Scientist: The nanobody covers a patch of strands and loops on a bacterial cold-shock DNA-binding protein, where leucines lie among charged side chains.

The target is: MMQGKVKWFNNDKGYGFIEYDKLSDIFVHYSAIIKDGYKTLNEGAIVDFKLIETSKGLQAIDVVEQEMTTIK

The starting nanobody is: QVQLAESGGGLVQAGGSLRLSCAASGRTSRLYAAGWFRQAPGKERDFVAGIIWKTGNAYYADSVKGRFTITRDNYKNTLYLQMDSLKPEDTAVYYCKGLYINRSTLSLGEVWGQGTLVTVSS

Modelled complex:
Amino acid sequence: MMQGKVKWFNNDKGYGFIEYDKLSDIFVHYSAIIKDGYKTLNEGAIVDFKLIETSKGLQAIDVVEQEMTTIK
Amino acid sequence: QVQLAESGGGLVQAGGSLRLSCAASGRTSRLYAAGWFRQAPGKERDFVAGIIWKTGNAYYADSVKGRFTITRDNYKNTLYLQMDSLKPEDTAVYYCKGLYINRSTLSLGEVWGQGTLVTVSS
Repeated sequence: MMQGKVKWFNNDKGYGFIEYDKLSDIFVHYSAIIKDGYKTLNEGAIVDFKLIETSKGLQAIDVVEQEMTTIK
Repeated sequence: QVQLAESGGGLVQAGGSLRLSCAASGRTSRLYAAGWFRQAPGKERDFVAGIIWKTGNAYYADSVKGRFTITRDNYKNTLYLQMDSLKPEDTAVYYCKGLYINRSTLSLGEVWGQGTLVTVSS
């Protein structure tokens, strides 16, 4: 399980990228998002995800957006 | 797993050139991406350049665009950084970083080299 931050997500195109490492952003398609209702991601949100190799590169799967409660 | 070793650092006059090498060994077939970072004394480690191993697609920090070129050799499993038009501000320890695929955990692992010192004198 990996954790990253949503760099951007285009609702019209249904895809975006997750910031994970300076060497690679991770592609995410809306179909990989685990969420009730309309599948989208909020820019800047923290997500947990796994990877899959495809012919086009790495993609995020099982993407879950975190709702963070401040501990302090 | 994957090991990285940098070489090619040294002392050079401003305006000069150096070529850094980073040899990858071990399970190199899992290497997905690699790149260069640098750390000047008292500073954070900063991104310099990266490359996607399979495609050779390269990308750069703004401060080095047009002066530095990152390449890789799939046959030798070696990453290169050609540094031209060097400035005193480029003085730093240069580190090689790799991202490798861990298919059992569906994730990326990371590995760093030991660093190579580049000193650019005026």

How do they meet?

Colleague: Numbering each chain sequentially, target Leu23 rests against binder framework residues Phe37 and Phe47, while CDR3 reaches the neighbouring strands. All structures and binding effects here are computed, not measured. Each design is compared with the parent, the best so far.

Scientist: Binder Leu108, in CDR3, touches target Met2, Tyr20, Leu51 and Leu58. What does L108W do?

Colleague: The modelled interaction gets much weaker. No reliable arrangement emerges, possibly because tryptophan is too bulky for that hydrophobic patch.

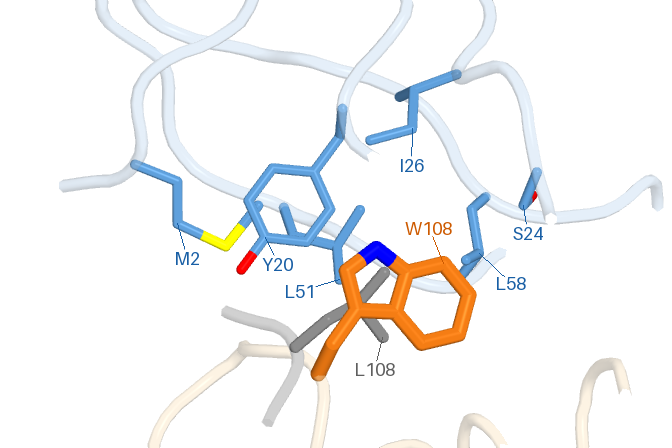
L108W, with the old side chain gray, the new orange, and target residues including Met2, Tyr20 and Leu51 blue. Throughout, dashed lines are the polar contacts of just the one model drawn; the discussion ignores those that don't recur across predictions.

Scientist: And L108V with L106F? Leu106, also in CDR3, touches target Lys50 and hydrogen-bonds to Leu51, backbone to backbone.

Colleague: The pair is predicted to diminish binding. That bond survives, but these positions lose target Met2, Lys50 and Leu58, suggesting looser packing.

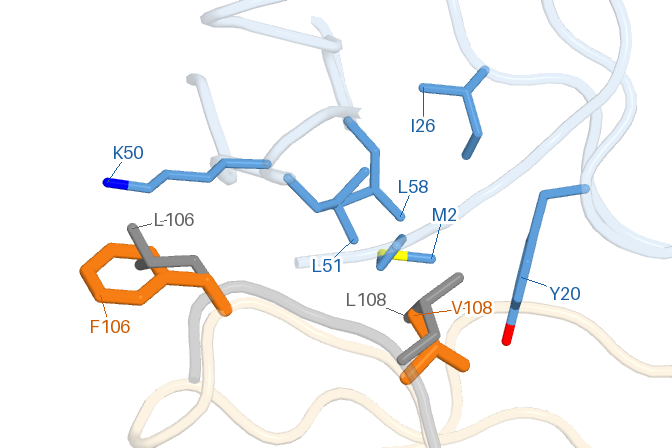
L108V and L106F near target Tyr20, Lys50 and Leu51.

Scientist: Suppose L106F comes with L99R, where CDR3 meets target Asp21 and Leu23?

Colleague: The modelled interaction weakens. Arg99 forms a salt bridge with target Asp21, but binder Leu108 loses its backbone hydrogen bond to target Tyr20. Accommodating arginine may disturb the loop.

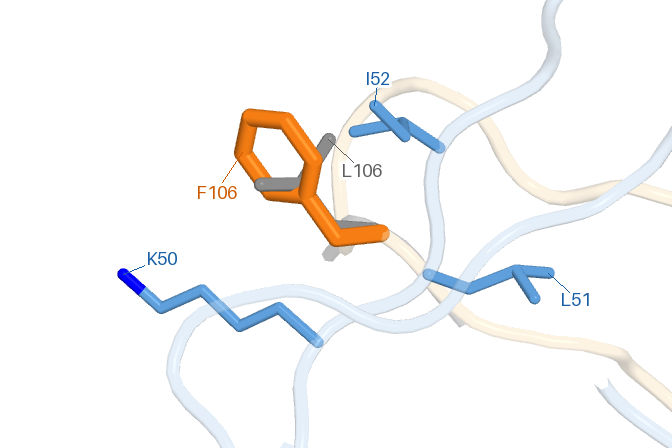
L106F beside target Lys50, Leu51 and Ile52.

Scientist: What about A34I, K54L and K97Y? Ala34 in CDR1 grazes target Leu23, Lys54 in CDR2 grazes Ser55, and Lys97 in CDR3 forms a salt bridge with Asp21.

Colleague: Predicted binding diminishes. Tyr97 offers target Asp21 a hydrogen bond instead of a charge partner, and binder Phe37 loses target Lys22 and Leu23. Either could contribute.

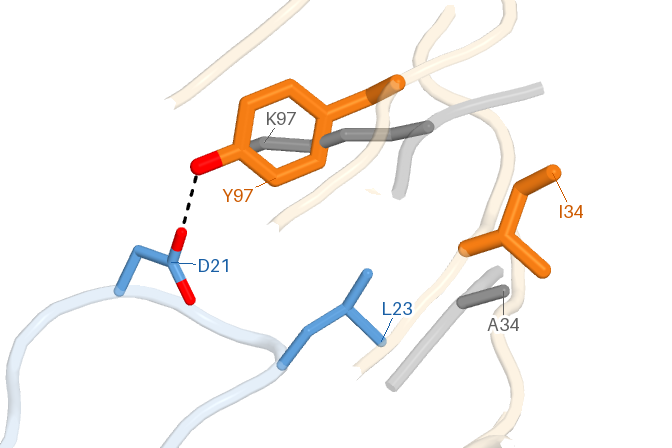
K97Y and A34I with target Asp21 and Leu23.

Scientist: Take Y32F, Y59V and K97M. Tyr32 in CDR1 touches target Leu58, while Tyr59 in CDR2 lies against target Leu23 and hydrogen-bonds to its backbone.

Colleague: The modelled interaction becomes far weaker, with no dependable placement. Removing the hydroxyls and the lysine's charge probably sacrifices polar anchors.

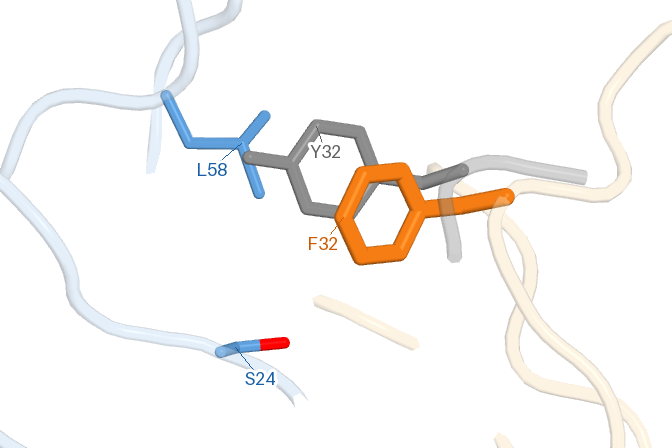
Y32F near target Ser24 and Leu58.

Scientist: How do G35D, R103N and L106Y fare? Gly35 in CDR1 skims target Leu23, and Arg103 in CDR3 pairs with target Glu53.

Colleague: They are predicted to diminish binding sharply. The geometry is uncertain, but adding an acid and removing a positive charge may suit this acidic surface poorly.

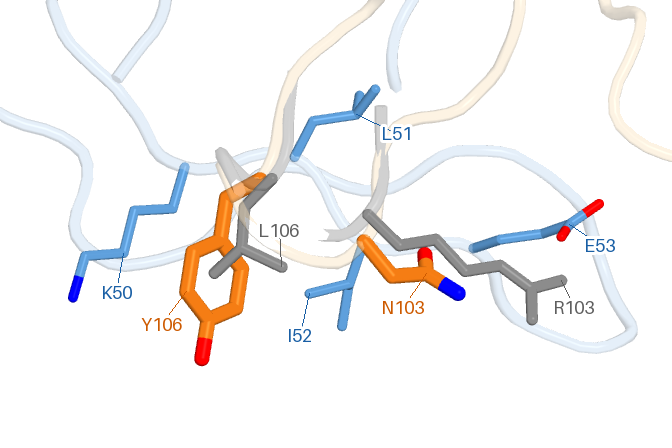
L106Y and R103N near target Lys50, Leu51 and Glu53.

Scientist: Within CDR3, what of L99M, I101P and L108I? Ile101 touches target Glu53.

Colleague: The modelled interaction gets weaker. Met99 adds target Tyr20 and Pro101 reaches Leu58, but Ile108 loses that leucine and the backbone bond to Tyr20. Branching near the backbone may fit poorly at 108.

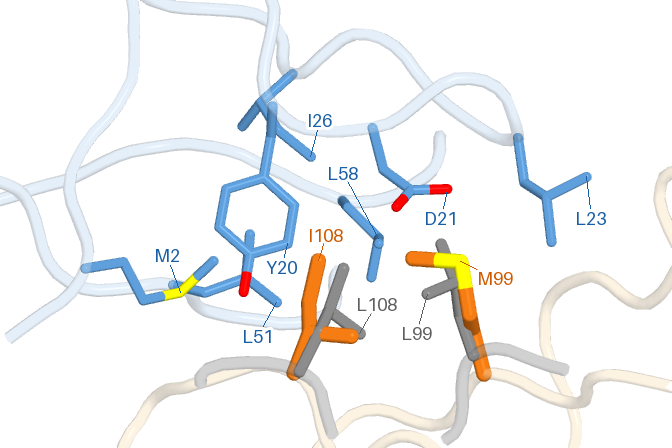
L108I and L99M with target Tyr20, Leu23 and Leu58.

Scientist: Consider G35K, Y59F and R103T, at positions facing target Leu23 and Glu53.

Colleague: Predicted binding falls steeply, and the new contacts are unresolved. Lysine may crowd target Leu23, while the other replacements remove groups that made a hydrogen bond and a salt bridge.

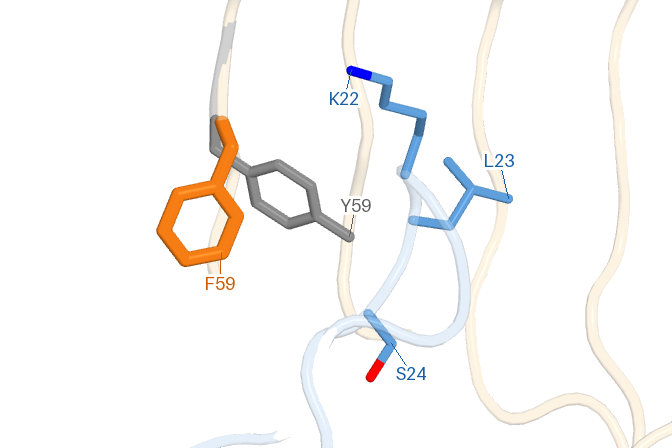
Y59F, overlaid on the parent's pose, with target Lys22, Leu23 and Ser24.

Scientist: And A33P, A34V and L99F? Both CDR1 alanines brush target Leu23, which Leu99 also contacts.

Colleague: A much weaker modelled interaction results, without a trustworthy structure. Proline might distort CDR1, or the larger side chains might crowd each other.

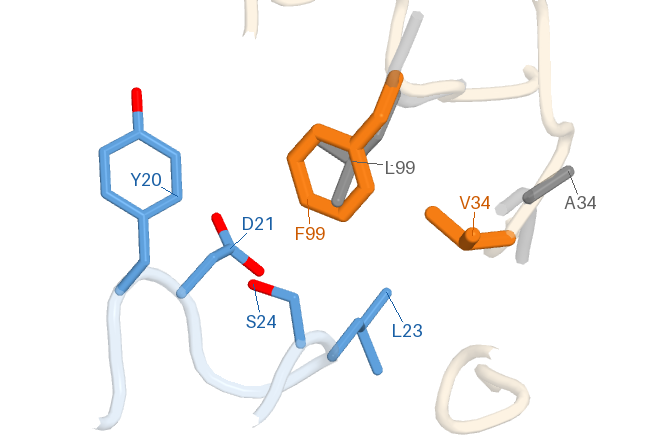
L99F and A34V around target Tyr20, Asp21 and Leu23.

Scientist: Gly50 in CDR2 also brushes target Leu23. What if G50T accompanies L106I and L108M, which replace the leucines by target Leu51?

Colleague: That is predicted to diminish binding greatly. No convincing complex emerges, so contacts cannot identify the cause.

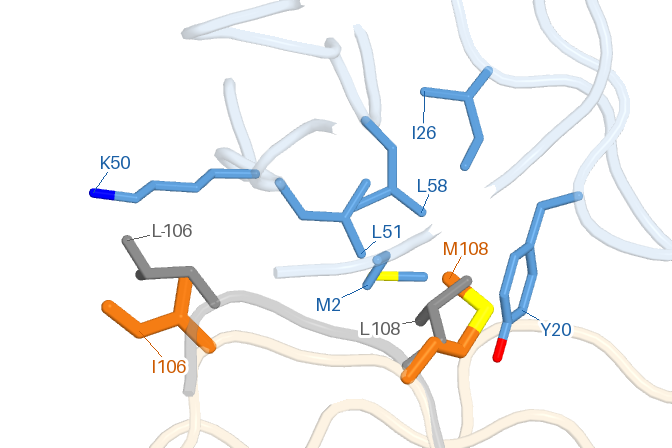
L108M and L106I near target Met2, Tyr20 and Leu51.

Scientist: What about L106Q with E110D? Glu110 in CDR3 sits near target Asp21, another negative charge.

Colleague: The modelled interaction gets stronger, and this design becomes the parent. Gln106 retains the contacts with target Lys50 and Leu51, and Asp110 remains near Asp21, so the contacts leave the gain unexplained.

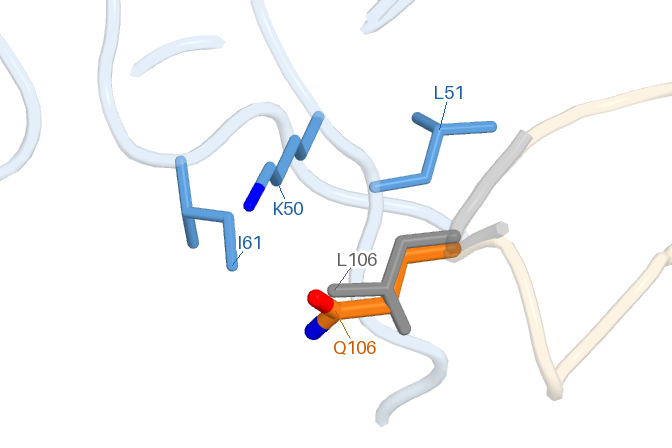
L106Q beside target Lys50, Leu51 and Ile61.

Scientist: What does Y59R alone do, replacing the tyrosine against target Leu23?

Colleague: It is predicted to boost binding and is carried forward. Arg59 hydrogen-bonds to the backbone of target Lys22 and forms a salt bridge with Asp25, apparently outweighing its proximity to the target's positive Lys7.

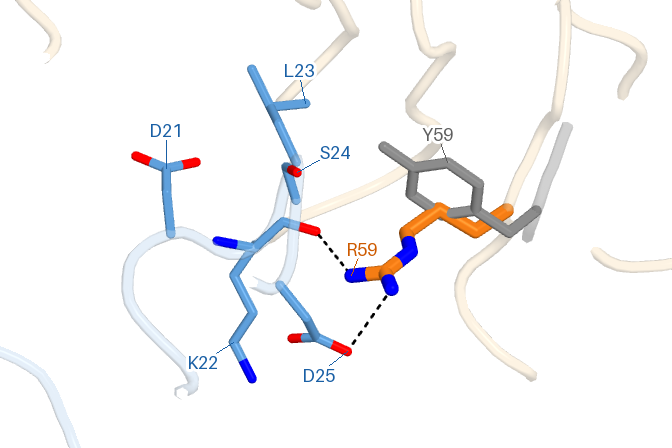
Y59R with target Lys22, Leu23 and Asp25.

Scientist: Then R59Y with L99V and S107T? Ser107 in CDR3 touches target Met2.

Colleague: The modelled interaction weakens greatly. Tyr59 regains target Leu23 but gives up Asp25, Val99 loses Asp21, and Thr107 keeps Met2. Losing contact with both target acids may be costly.

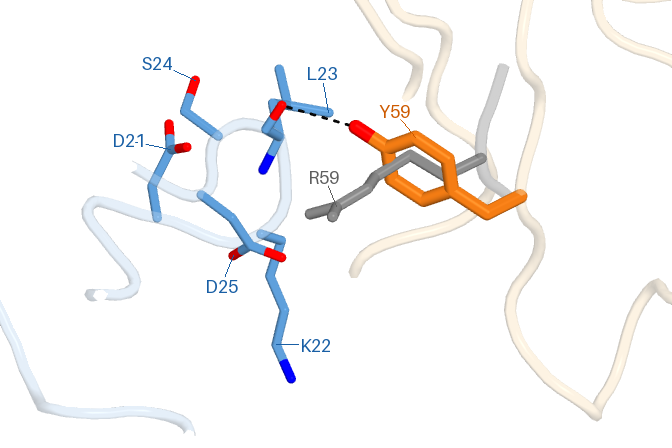
R59Y with target Lys22, Leu23 and Asp25.

Scientist: Suppose L99V comes with A33R and Q106M? Ala33 still grazes target Leu23, and Gln106 contacts Lys50 and Leu51.

Colleague: Together they are predicted to boost binding, giving a new parent. Arg33 lies against target Leu23 and Ser24, Val99 against Tyr20 and Leu23, and Met106 against Leu51 and Ile52. Binder Tyr32 gains target Ile26 and a hydrogen bond to the Asp25 backbone. This broader packing may offset losing Arg59's salt bridge and the backbone bond at 106.

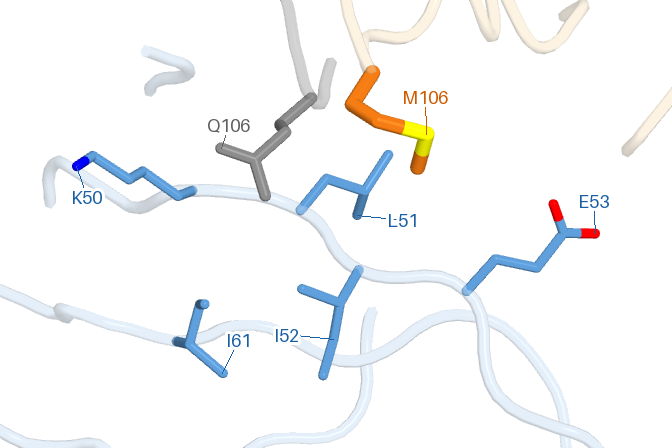
Q106M near target Lys50, Leu51 and Ile52.

Scientist: How about A34R, S107W and L108V, at positions facing target Leu23, Met2 and Tyr20?

Colleague: Predicted binding diminishes markedly, leaving the placement unclear. Arginine and tryptophan may overfill their sites, while valine may underfill its own.

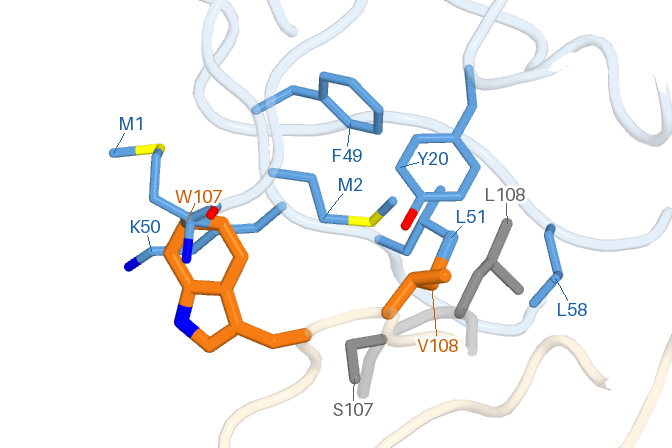
L108V and S107W near target Met2, Tyr20 and Leu51.

Scientist: And G50E, S107D and L108E, facing those same target residues?

Colleague: The modelled interaction is far weaker, with no settled geometry. Burying acids against hydrophobic side chains probably costs them water without supplying charge partners.

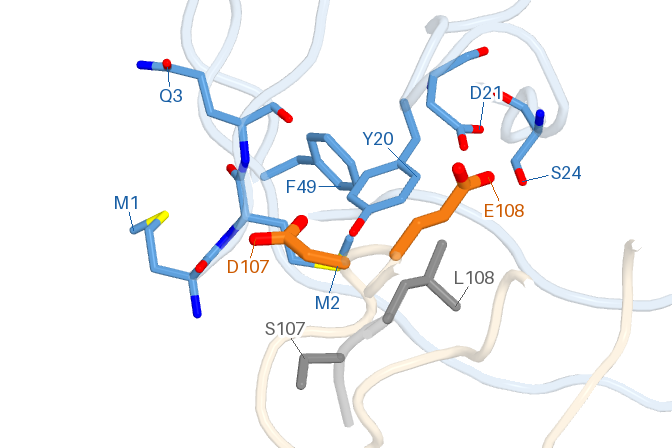
L108E and S107D, overlaid on the parent's pose, near target Met2, Tyr20 and Asp21.

Scientist: What happens with S29E, R59Y and S107T? Ser29 in CDR1 has no lasting contact, Arg59 now hydrogen-bonds to the backbone of target Lys22 and Leu23, and Ser107 touches target Met2.

Colleague: The modelled interaction strengthens, and all three pass into the parent. Glu29 has no regular partner, Thr107 keeps target Met2, and Tyr59 again rests on target Leu23 and bonds to its backbone. Binder Arg33 now pairs with target Asp25, perhaps making arginine at 59 dispensable.

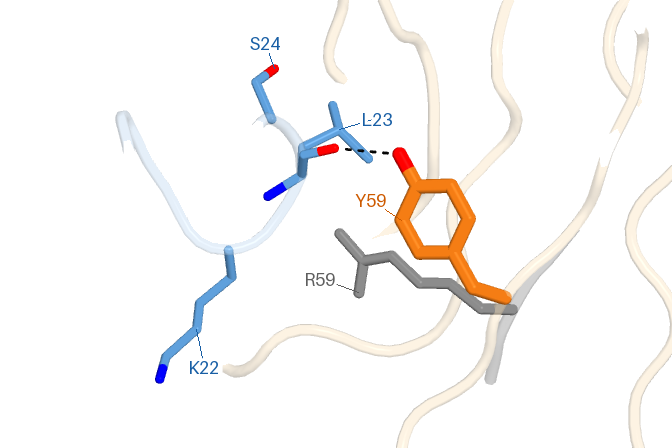
R59Y beside target Lys22, Leu23 and Ser24.

Scientist: And Y59M, R103H and M106F? The parent's residues there engage target Leu23, Glu53, and Leu51 with Ile52, respectively.

Colleague: They are predicted to diminish binding. All three new side chains make only glancing contact, so the lost hydrogen bond, salt bridge and packing probably matter.

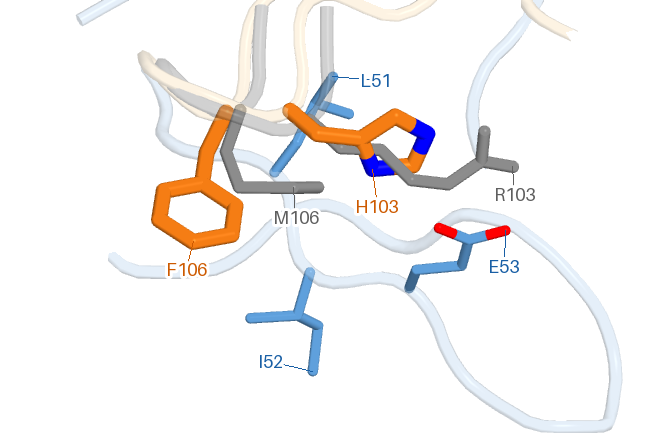
M106F and R103H near target Leu51, Ile52 and Glu53.

Scientist: Which design is best overall?

Colleague: The one carrying S29E, A33R, L99V, L106M, S107T and E110D, whose modelled interaction is much stronger than the starting nanobody's. Its sequence is: QVQLAESGGGLVQAGGSLRLSCAASGRTERLYRAGWFRQAPGKERDFVAGIIWKTGNAYYADSVKGRFTITRDNYKNTLYLQMDSLKPEDTAVYYCKGVYINRSTMTLGDVWGQGTLVTVSS

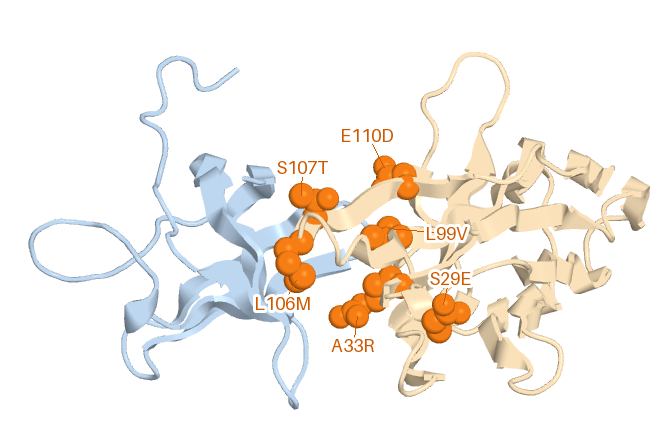
The whole final complex, with the target pale blue, the binder pale orange, and side chains differing from the start as orange spheres.

Scientist: So what does this target want from a binder?

Colleague: The predictions favor aromatic residues around target Leu23, supplied by binder Phe37, Phe47 and Tyr59, with Tyr32 covering target Ile26 and Leu58. They favor positive partners for the target's acids: binder Lys97 for Asp21, Arg103 for Glu53 and Arg33 for Asp25. Against the strands, they favor moderate hydrophobic side chains such as binder Val99, Met106 and Leu108.

They argue against replacing binder Leu108, putting aromatics at 106, or enlarging positions 34, 35 and 50, although only L108W among these was isolated. Context matters too: binder Tyr59, Val99 and Thr107 appear together in both a design with much weaker predicted binding and the best one, so each replacement is best judged alongside its neighbours.